Editing a nanobody against Vibrio YcgF

The target is the blue light- and temperature-regulated antirepressor YcgF from Vibrio, possibly just one domain of it: MIRLLYYSKVSREMTMMDLKGILDVARKNNHQRGITGMLCFDNEYFLQILEGEPTTVSELFLIIGNDERHHDVTIMSVQSVEKRAFGEWNIGYAGSSEALQTQLAALMIDTFDPTVLNNKQAAALLYELSKTQTSL

The starting binder is a 117-residue nanobody: QVQLQESGGGLVQAGGSLRLSCAASGSISSFDSMGWYRQAPGKQRELVAVILLGRPDYADSVKGRFTISRDNAKNTVYLQMDSLRPEDTAVYYCNAASYSSGFAEYWGQGTQVTVSS

Co-folded model of the target and the binder:
Amino acid sequence: MIRLLYYSKVSREMTMMDLKGILDVARKNNHQRGITGMLCFDNEYFLQILEGEPTTVSELFLIIGNDERHHDVTIMSVQSVEKRAFGEWNIGYAGSSEALQTQLAALMIDTFDPTVLNNKQAAALLYELSKTQTSL
Amino acid sequence: QVQLQESGGGLVQAGGSLRLSCAASGSISSFDSMGWYRQAPGKQRELVAVILLGRPDYADSVKGRFTISRDNAKNTVYLQMDSLRPEDTAVYYCNAASYSSGFAEYWGQGTQVTVSS
């Protein structure tokens, strides 16, 4: 099983209407294909972890990479793992989210910018955000 | 498990207003997405307004005329429709979805909106 961490830059033309369509399709496909992880995003960036079978994650990442609604898709890490860190595939909006701002402050970062995070910081951020949603 | 029930549809003159309501049988704060779709006769169902992760957005055809809002205490989502046009005539459906903790999607039964010229 692998864990893939990447970020990308959101297209200026991406709307919440567009994002709704993407998330509906992604959620259904990820559930059916045994993908877990976390997507965090704002108006400028996507940051995501995908966990699953190597072939499945690889196929999904190629689909993600060909989507015109973002660009500069950049792998931060790929790891072989024996156990999932995420129970489901979760999402979180980075904008005015108090939970995200709390985690960024803990990392000594003032804005959501995946380009200045190392892979450990980015993975920790996504893990803590997923726990906030599941602990409720 | 969650049931969505629309109300507020009806017949209205062009230029008039209607407010649709969608009451949920459970807490709406657990949904990542709540929104309104519409389907006119012979047309595909289309998304017209959504609150996605707390952020509202609209189809271009209704922007500036329609307003989506929610009241978490009443577990209700609203669609305020102003400056109605005959092309807004459709069945309006409430939709809710969760993308965390399992896939969950719910639809209301629909409410008819008819705008006469």

The site centres on a target helix carrying Met16, Met17, Leu19, Lys20, Leu23, Asp24 and Arg27, with Tyr93 on a nearby strand. At the start, the binder's CDR2 covers the methionine end and its CDR3 lies toward Arg27. Numbering is sequential along each chain, with no antibody scheme. Every structure here is predicted, and every binding outcome is computed from those structures rather than measured.

Each step edits the best design so far, called the parent. Edited residues always belong to the binder, and the residues they touch belong to the target.

Step 1 makes Leu53Tyr in CDR2, and Ser101Arg and Phe103Asp in CDR3. Leu53 grazes Phe41 and Tyr93, Ser101 grazes Glu88, and Phe103 rests against Arg27. Carrying these edits, the binder is predicted to bind more strongly, and it becomes the parent. Tyr53 packs against Leu23 and Tyr93, while Asp103 forms a salt bridge with Arg27 and a hydrogen bond to Asn90. Arg101 makes only light contact. Fuller packing and a matched charge are both plausible reasons.

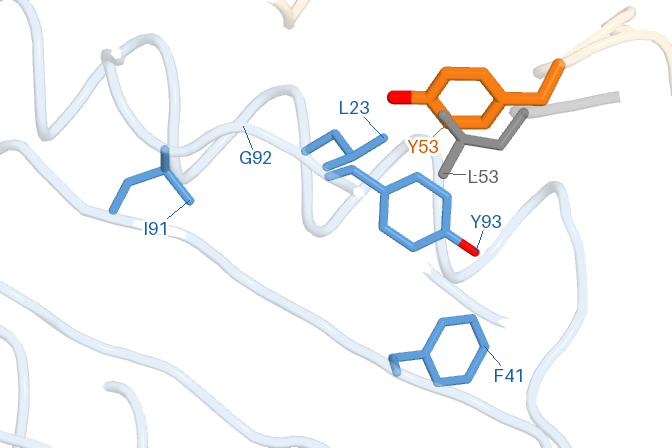
Leu53Tyr near target Leu23, Phe41 and Tyr93, with the old side chain gray, the new one orange and target residues blue. Dashes in these pictures mark polar contacts in a single prediction; the discussion ignores those that don't recur across predictions.

Step 2 makes Ala97Phe and Tyr99Ala in CDR3. Ala97 just reaches Lys20, whereas Tyr99 hydrogen-bonds to Lys20 and Asp24 and lies against Leu23, Asp24 and Arg27. Predicted binding suffers, so the parent stays. Phe97 meets Arg27, but Ala99 only brushes Glu88, and binder Asp103 loses its salt bridge. The likely cost is the tyrosine, which supplies both a broad ring and a hydroxyl for the helix's charged groups.

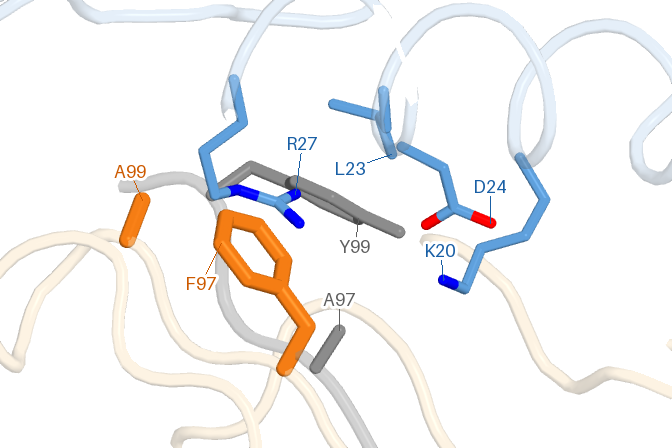
Tyr99Ala and Ala97Phe beside target Lys20, Leu23, Asp24 and Arg27.

Step 3 makes Asp32Gln in CDR1 and Val50Ile in CDR2. Asp32 is in slight contact with Leu136, the target's last residue, and Val50 with Met17 and Lys20. The binder bearing them outperforms the parent in the prediction and replaces it. Gln32 lies against Trp89, and Ile50 settles onto Met17 and Lys20. A longer, uncharged side chain may suit the tryptophan's ring, and isoleucine's extra carbon may fill a gap.

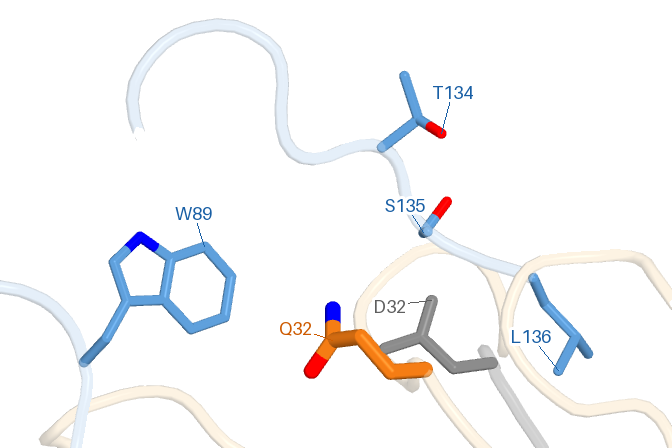
Asp32Gln with target Trp89 and Thr134 to Leu136.

Step 4 makes Ser29Gln in CDR1 and Ala97Asp. The backbone of Ser29 hydrogen-bonds to Ser135, and Ala97 sits at the edge of Lys20. This binder is expected to bind about as strongly as the parent, which is kept. Asp97 gains salt bridges with Lys20 and Arg27 but lies close to Asp24, and Gln29 loses the bond to Ser135. Repulsion and the lost bond may offset the new ion pairs.

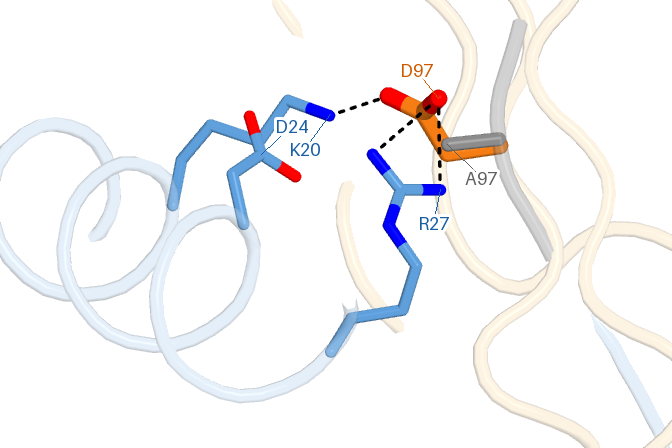
Ala97Asp among target Lys20, Asp24 and Arg27.

Step 5 makes Tyr58Asp in CDR2, with Tyr99Glu and Ser100Ile. Tyr58 skims Met17, and Ser100 touches Trp89 and bonds to Asn90 through its backbone. Tyr99, besides its helix contacts, now pairs backbone to backbone with Asn90 and Ile91. The modelled interaction is far weaker, and the edits are dropped. Glu99 pairs with Arg27 but sits near Asp24 and gives up the hydrogen bonds and the packing on Leu23 and Ile91. Ile100 still touches Trp89. A salt bridge seems a poor substitute for this tyrosine.

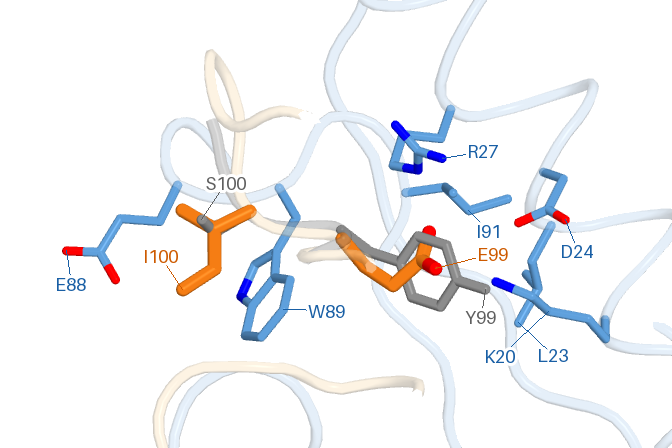
Tyr99Glu and Ser100Ile with target Leu23, Asp24, Arg27, Trp89 and Ile91.

Step 6 makes Gln32Asp, Arg101Tyr and Asp103Phe. Gln32 rests on Trp89, Arg101 packs and pairs backbones with Glu88, and Asp103 bridges to Arg27 and touches His31. Predicted binding suffers badly, and the parent stands. The pose shifts: Asp32 has no lasting partner, Tyr101 lands on Thr134, Phe103 lies on Arg27, and CDR1 loses contacts with Leu136. Changing several supports at once probably unsettles the whole arrangement.

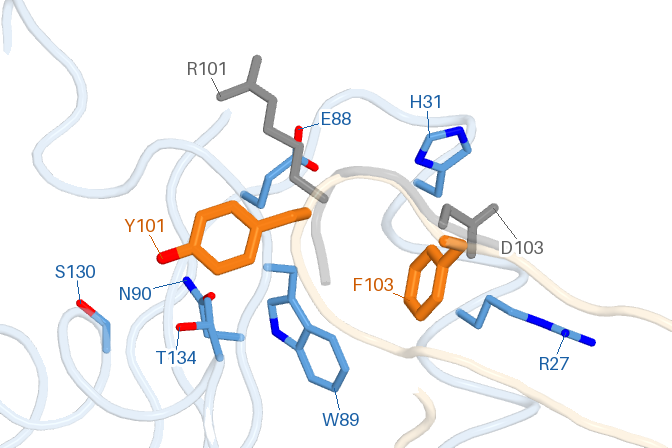
Arg101Tyr and Asp103Phe near target Arg27, Glu88 and Thr134, with the old binder laid onto the new pose.

Step 7 makes Ile28Leu in CDR1, with Gly54Asp and Tyr58Trp in CDR2. Ile28 packs against Leu136, Gly54 is barely within reach of it, and Tyr58 skims Met17. This version performs like the parent in the model and is set aside. Leu28 touches Leu136 more lightly, Asp54 finds no steady partner, and Trp58 still only skims Met17. These positions appear peripheral enough to absorb the changes.

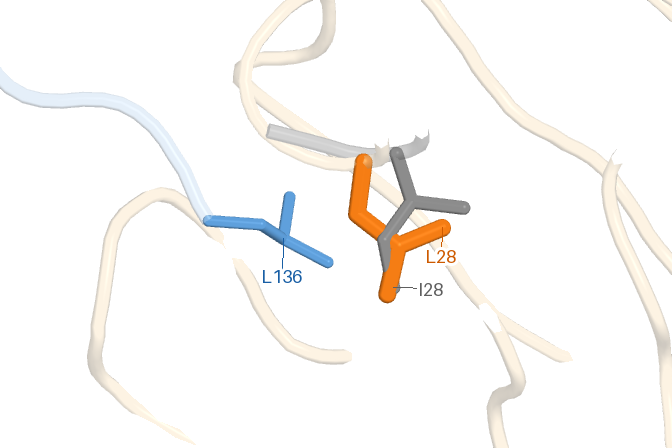
Ile28Leu next to target Leu136.

Step 8 makes Ile51Leu, Tyr53His and Arg101Tyr. Ile51 sits on Leu136 and Tyr53 on Tyr93, while Arg101 holds Glu88 close to the like-charged Arg84. Computed binding is about as strong as before, so the parent remains. Leu51 and His53 retain their packing, and His53 adds a hydrogen bond to the Thr134 backbone. Tyr101 keeps the backbone bond to Glu88 and meets Thr36 and Asn90. Each replacement seems to cover the old residue's job.

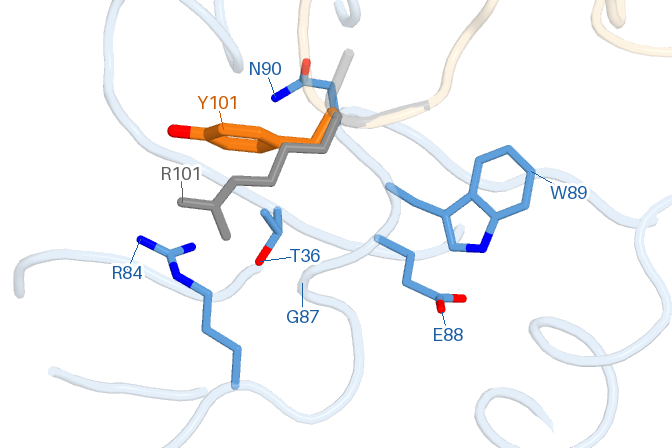
Arg101Tyr with target Thr36, Arg84, Glu88 and Asn90.

Step 9 makes Pro56Thr in CDR2, with Asn95Asp and Glu105His in CDR3. Pro56 has no steady contact, Asn95 is just touching Lys20, and Glu105 bridges to Arg27 but lies near Asp24. With these edits the predicted interaction is stronger, giving a new parent. Asp95 forms a salt bridge with Lys20, although it too is near Asp24. His105 packs against Asp24, and Thr56 stays off the interface. Moving the negative charge toward Lys20 probably helps, and binder Tyr37 now packs on that lysine as well.

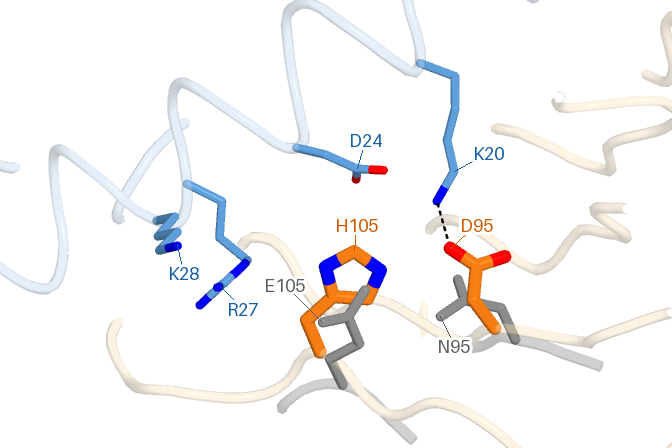
Glu105His and Asn95Asp facing target Lys20, Asp24 and Arg27.

Step 10 makes Ile50Thr, Ile51Arg and Asp57Val, all in CDR2. Ile50 covers Met16, Met17 and Lys20, and Ile51 touches Leu136. Asp57 lies against both methionines and hydrogen-bonds to the Met16 backbone. Predicted binding drops sharply, and the edits are discarded. The binder takes a different pose, with Val57 on Thr102 and Ala106, Thr50 near Glu128, and Arg51 unpartnered. Losing nonpolar packing and a hydrogen bond together likely dislodges CDR2.

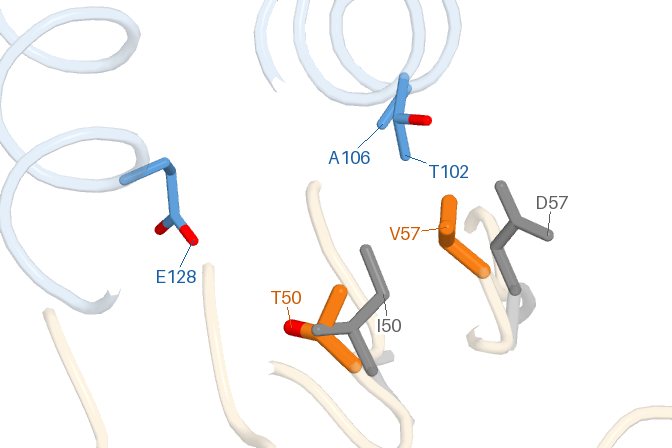
Asp57Val and Ile50Thr with target Thr102, Ala106 and Glu128, the old binder laid onto the new pose.

Step 11 makes Tyr53Leu, Arg101Tyr and His105Glu. Tyr53 contacts Tyr93, Arg101 spans Thr36, Arg84 and Glu88, and His105 contacts Asp24. The resulting binder falls far short of the parent in the prediction and is not kept. Leu53 packs on Phe41, Ile91 and Tyr93, and Tyr101 loses the backbone bond to Glu88. Glu105 bridges to Lys20 and Arg27 but puts an acid back beside Asp24. That repulsion and the lost bond may contribute, though the contacts don't clearly explain so large a fall.

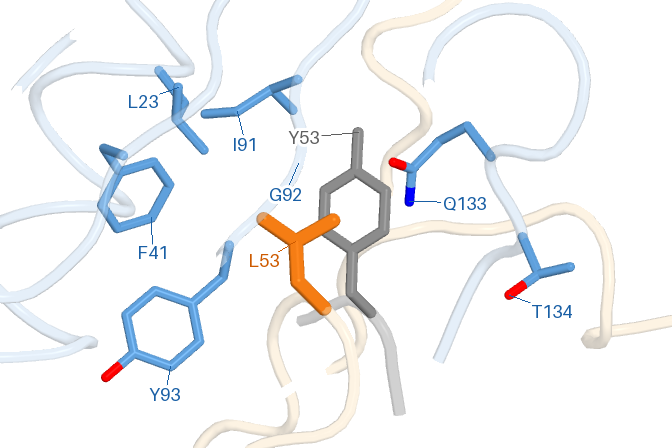
Tyr53Leu with target Leu23, Phe41, Ile91 and Tyr93.

Step 12 makes Leu52Ser and Tyr58Phe. Leu52 nestles among Met16, Leu19, Lys20 and Leu23, while Tyr58 skims Met17. This binder is expected to bind far more weakly, so the parent holds. Ser52 only brushes Met16 and Leu136, and several CDR1 contacts go too. Phe58 behaves as the tyrosine did, which points to serine being too small and polar for the greasy patch.

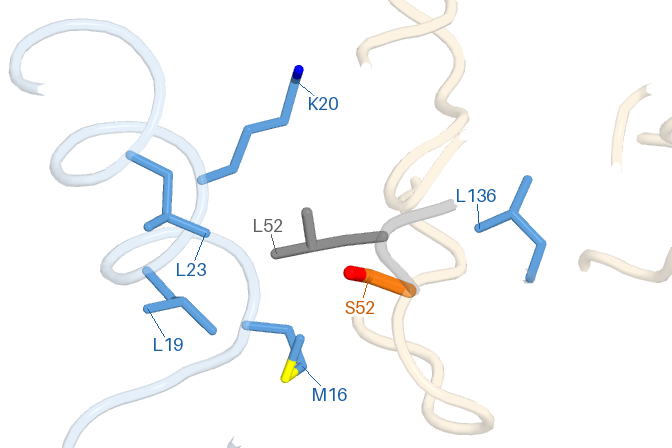
Leu52Ser against target Met16, Leu19, Lys20 and Leu23.

Step 13 makes Leu52Thr and Arg55Leu. Leu52 occupies that same patch, and Arg55 lies on Met16 and hydrogen-bonds to the Ser96 backbone. The modelled interaction is far weaker, and the edits go no further. Thr52 reaches only Met16, while Leu55 touches Met16 and Tyr93 but cannot make the side-chain bond. Threonine, like serine, probably leaves the patch underfilled, though losing Arg55 may add to the cost.

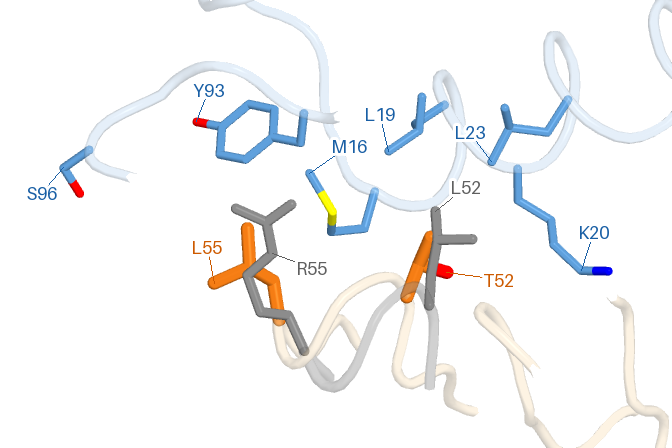
Leu52Thr and Arg55Leu with target Met16, Leu19, Leu23, Tyr93 and Ser96.

Step 14 makes Ile28Leu, Ile50Val and Asp103Asn. Ile28 touches Leu136, Ile50 covers the methionines and Lys20, and Asp103 pairs with Arg27. Predicted binding is essentially unaffected, and the parent is retained. Leu28 and Val50 keep the same partners, while Asn103 only grazes Arg27. So neither that salt bridge nor isoleucine's extra carbon looks essential in this parent, whatever they added earlier.

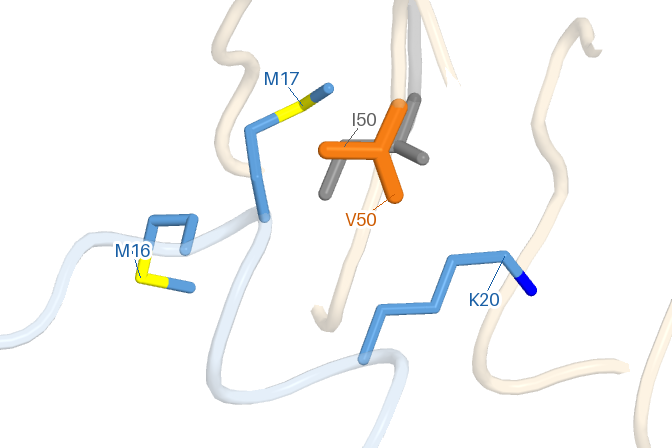
Ile50Val beside target Met16, Met17 and Lys20.

Step 15 makes Asp95Asn and Arg101Ser. Asp95 bridges to Lys20, and Arg101 stretches across Thr36, Arg84 and Glu88. The binder bearing these underperforms the parent in the model and is dropped. Asn95 offers Lys20 only a hydrogen bond. Ser101 bonds to the backbones of Gly87 and Glu88 but loses the packing, and binder Gly102 lets go of His31 and Asn90. Either the lost charge pair or the lost bulk could be responsible.

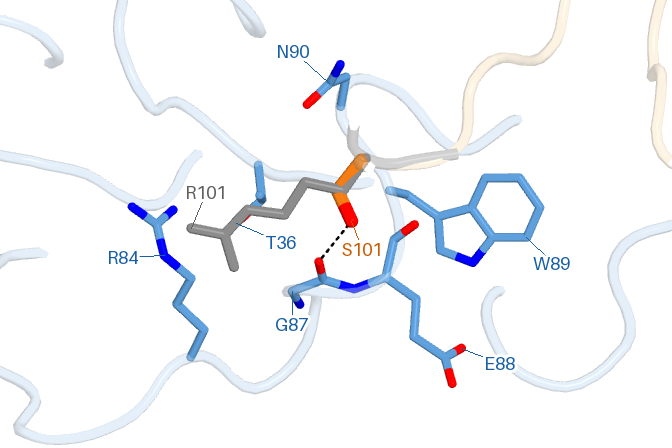
Arg101Ser with target Thr36, Arg84, Gly87 and Glu88.

Step 16 makes Tyr53Leu and Arg101Ser, removing the ring that rests on Tyr93 and the long side chain across Thr36, Arg84 and Glu88. Binding is predicted to be weaker, leaving the parent in place. Leu53 still contacts Tyr93. Ser101 gains hydrogen bonds to Gly87 and His31, but the same packing and Gly102 bonds vanish. Their recurrence suggests that bulk at 101 helps seat the loop, although the serine is not tested alone.

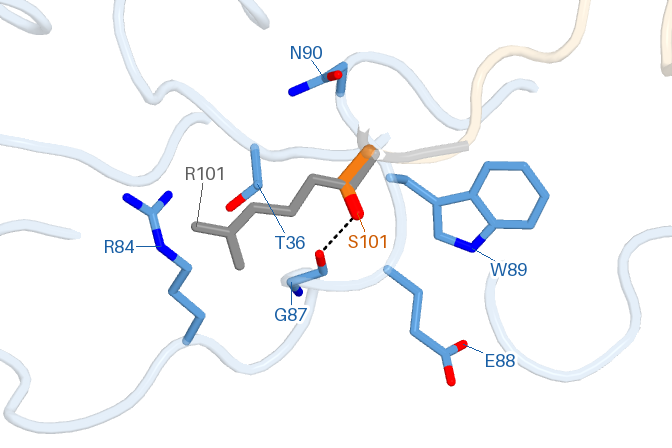
Arg101Ser near target Thr36, Arg84, Glu88 and Asn90.

Step 17 makes Phe31Trp, Gly54Arg and Gly102Lys, one in each CDR. Phe31 pairs backbones with Leu136, Gly54 brushes Ser135 and Leu136, and the Gly102 backbone bonds to His31 and Asn90. The computed interaction is weaker than the parent's, so the edits are not adopted. Trp31 keeps its bond and adds packing, and Arg54 reaches Thr134, but Lys102 has no steady contact. The loop may need glycine's flexibility to present its backbone.

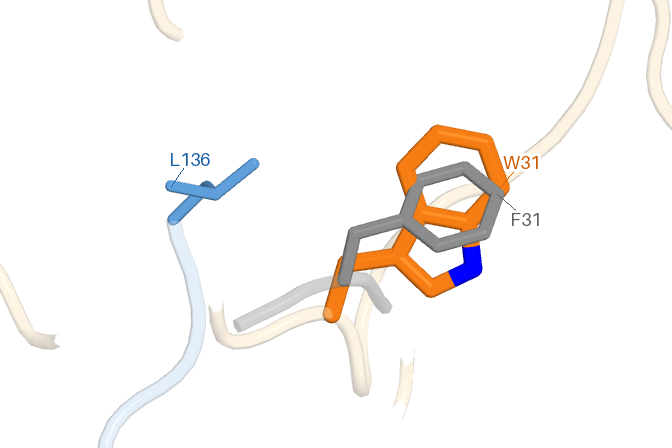
Phe31Trp next to target Leu136.

Step 18 makes Phe31Tyr, Asp95Leu and Gly102Val. The old residues hold, respectively, the Leu136 backbone, Lys20, and His31 with Asn90. Predicted binding suffers heavily, and the parent stays. Tyr31 loses steady contact, Leu95 hardly reaches Lys20, and Val102 leans on His31 without the hydrogen bonds. Polar links at three separate spots disappear together, which likely explains the size of the loss.

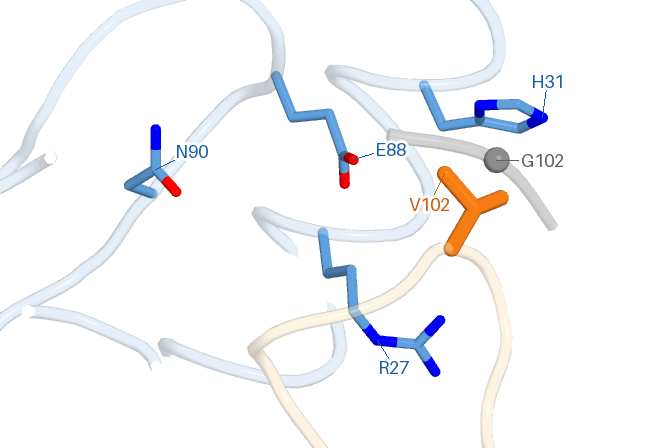
Gly102Val with target Arg27, His31, Glu88 and Asn90.

The best design overall comes from step 9 and carries Asp32Gln, Val50Ile, Leu53Tyr, Pro56Thr, Asn95Asp, Ser101Arg, Phe103Asp and Glu105His. It is predicted to bind far better than the start, with a confidently modelled interface.

Its sequence is: QVQLQESGGGLVQAGGSLRLSCAASGSISSFQSMGWYRQAPGKQRELVAIILYGRTDYADSVKGRFTISRDNAKNTVYLQMDSLRPEDTAVYYCDAASYSRGDAHYWGQGTQVTVSS

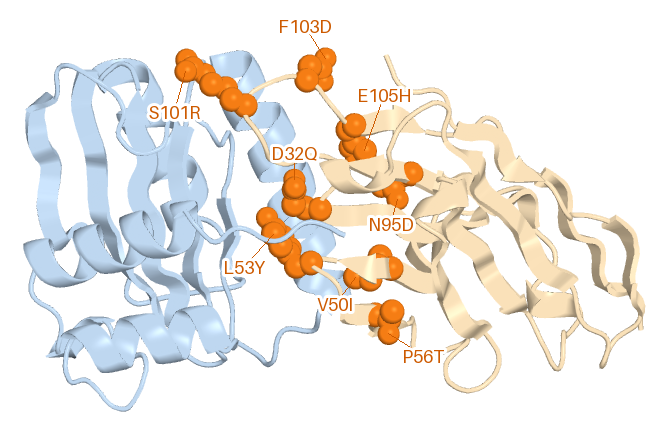
The final complex, with the target pale blue, the binder pale orange and side chains that differ from the start as orange spheres.

Because the edits came in groups, preferences at single positions are inferences. The predictions most clearly favor two binder anchors: Leu52 in the nonpolar patch of target Met16, Leu19 and Leu23, and Tyr99 against target Leu23, Asp24, Arg27 and Ile91. Around the target's methionines, they favor isoleucine or valine at binder position 50, with Asp57 bonding to the backbone. A ring at binder position 53, tyrosine or histidine, suits target Tyr93, and binder Gln32 suits target Trp89.

In CDR3, the predictions favor Asp95 facing target Lys20, histidine over glutamate at 105 beside target Asp24, a large residue at 101 that keeps its backbone bond to target Glu88, and glycine at 102. Position 103 accepts aspartate or asparagine. They argue against shrinking either anchor, putting polar residues into CDR2's nonpolar contacts, or adding acids near target Asp24 just to collect salt bridges.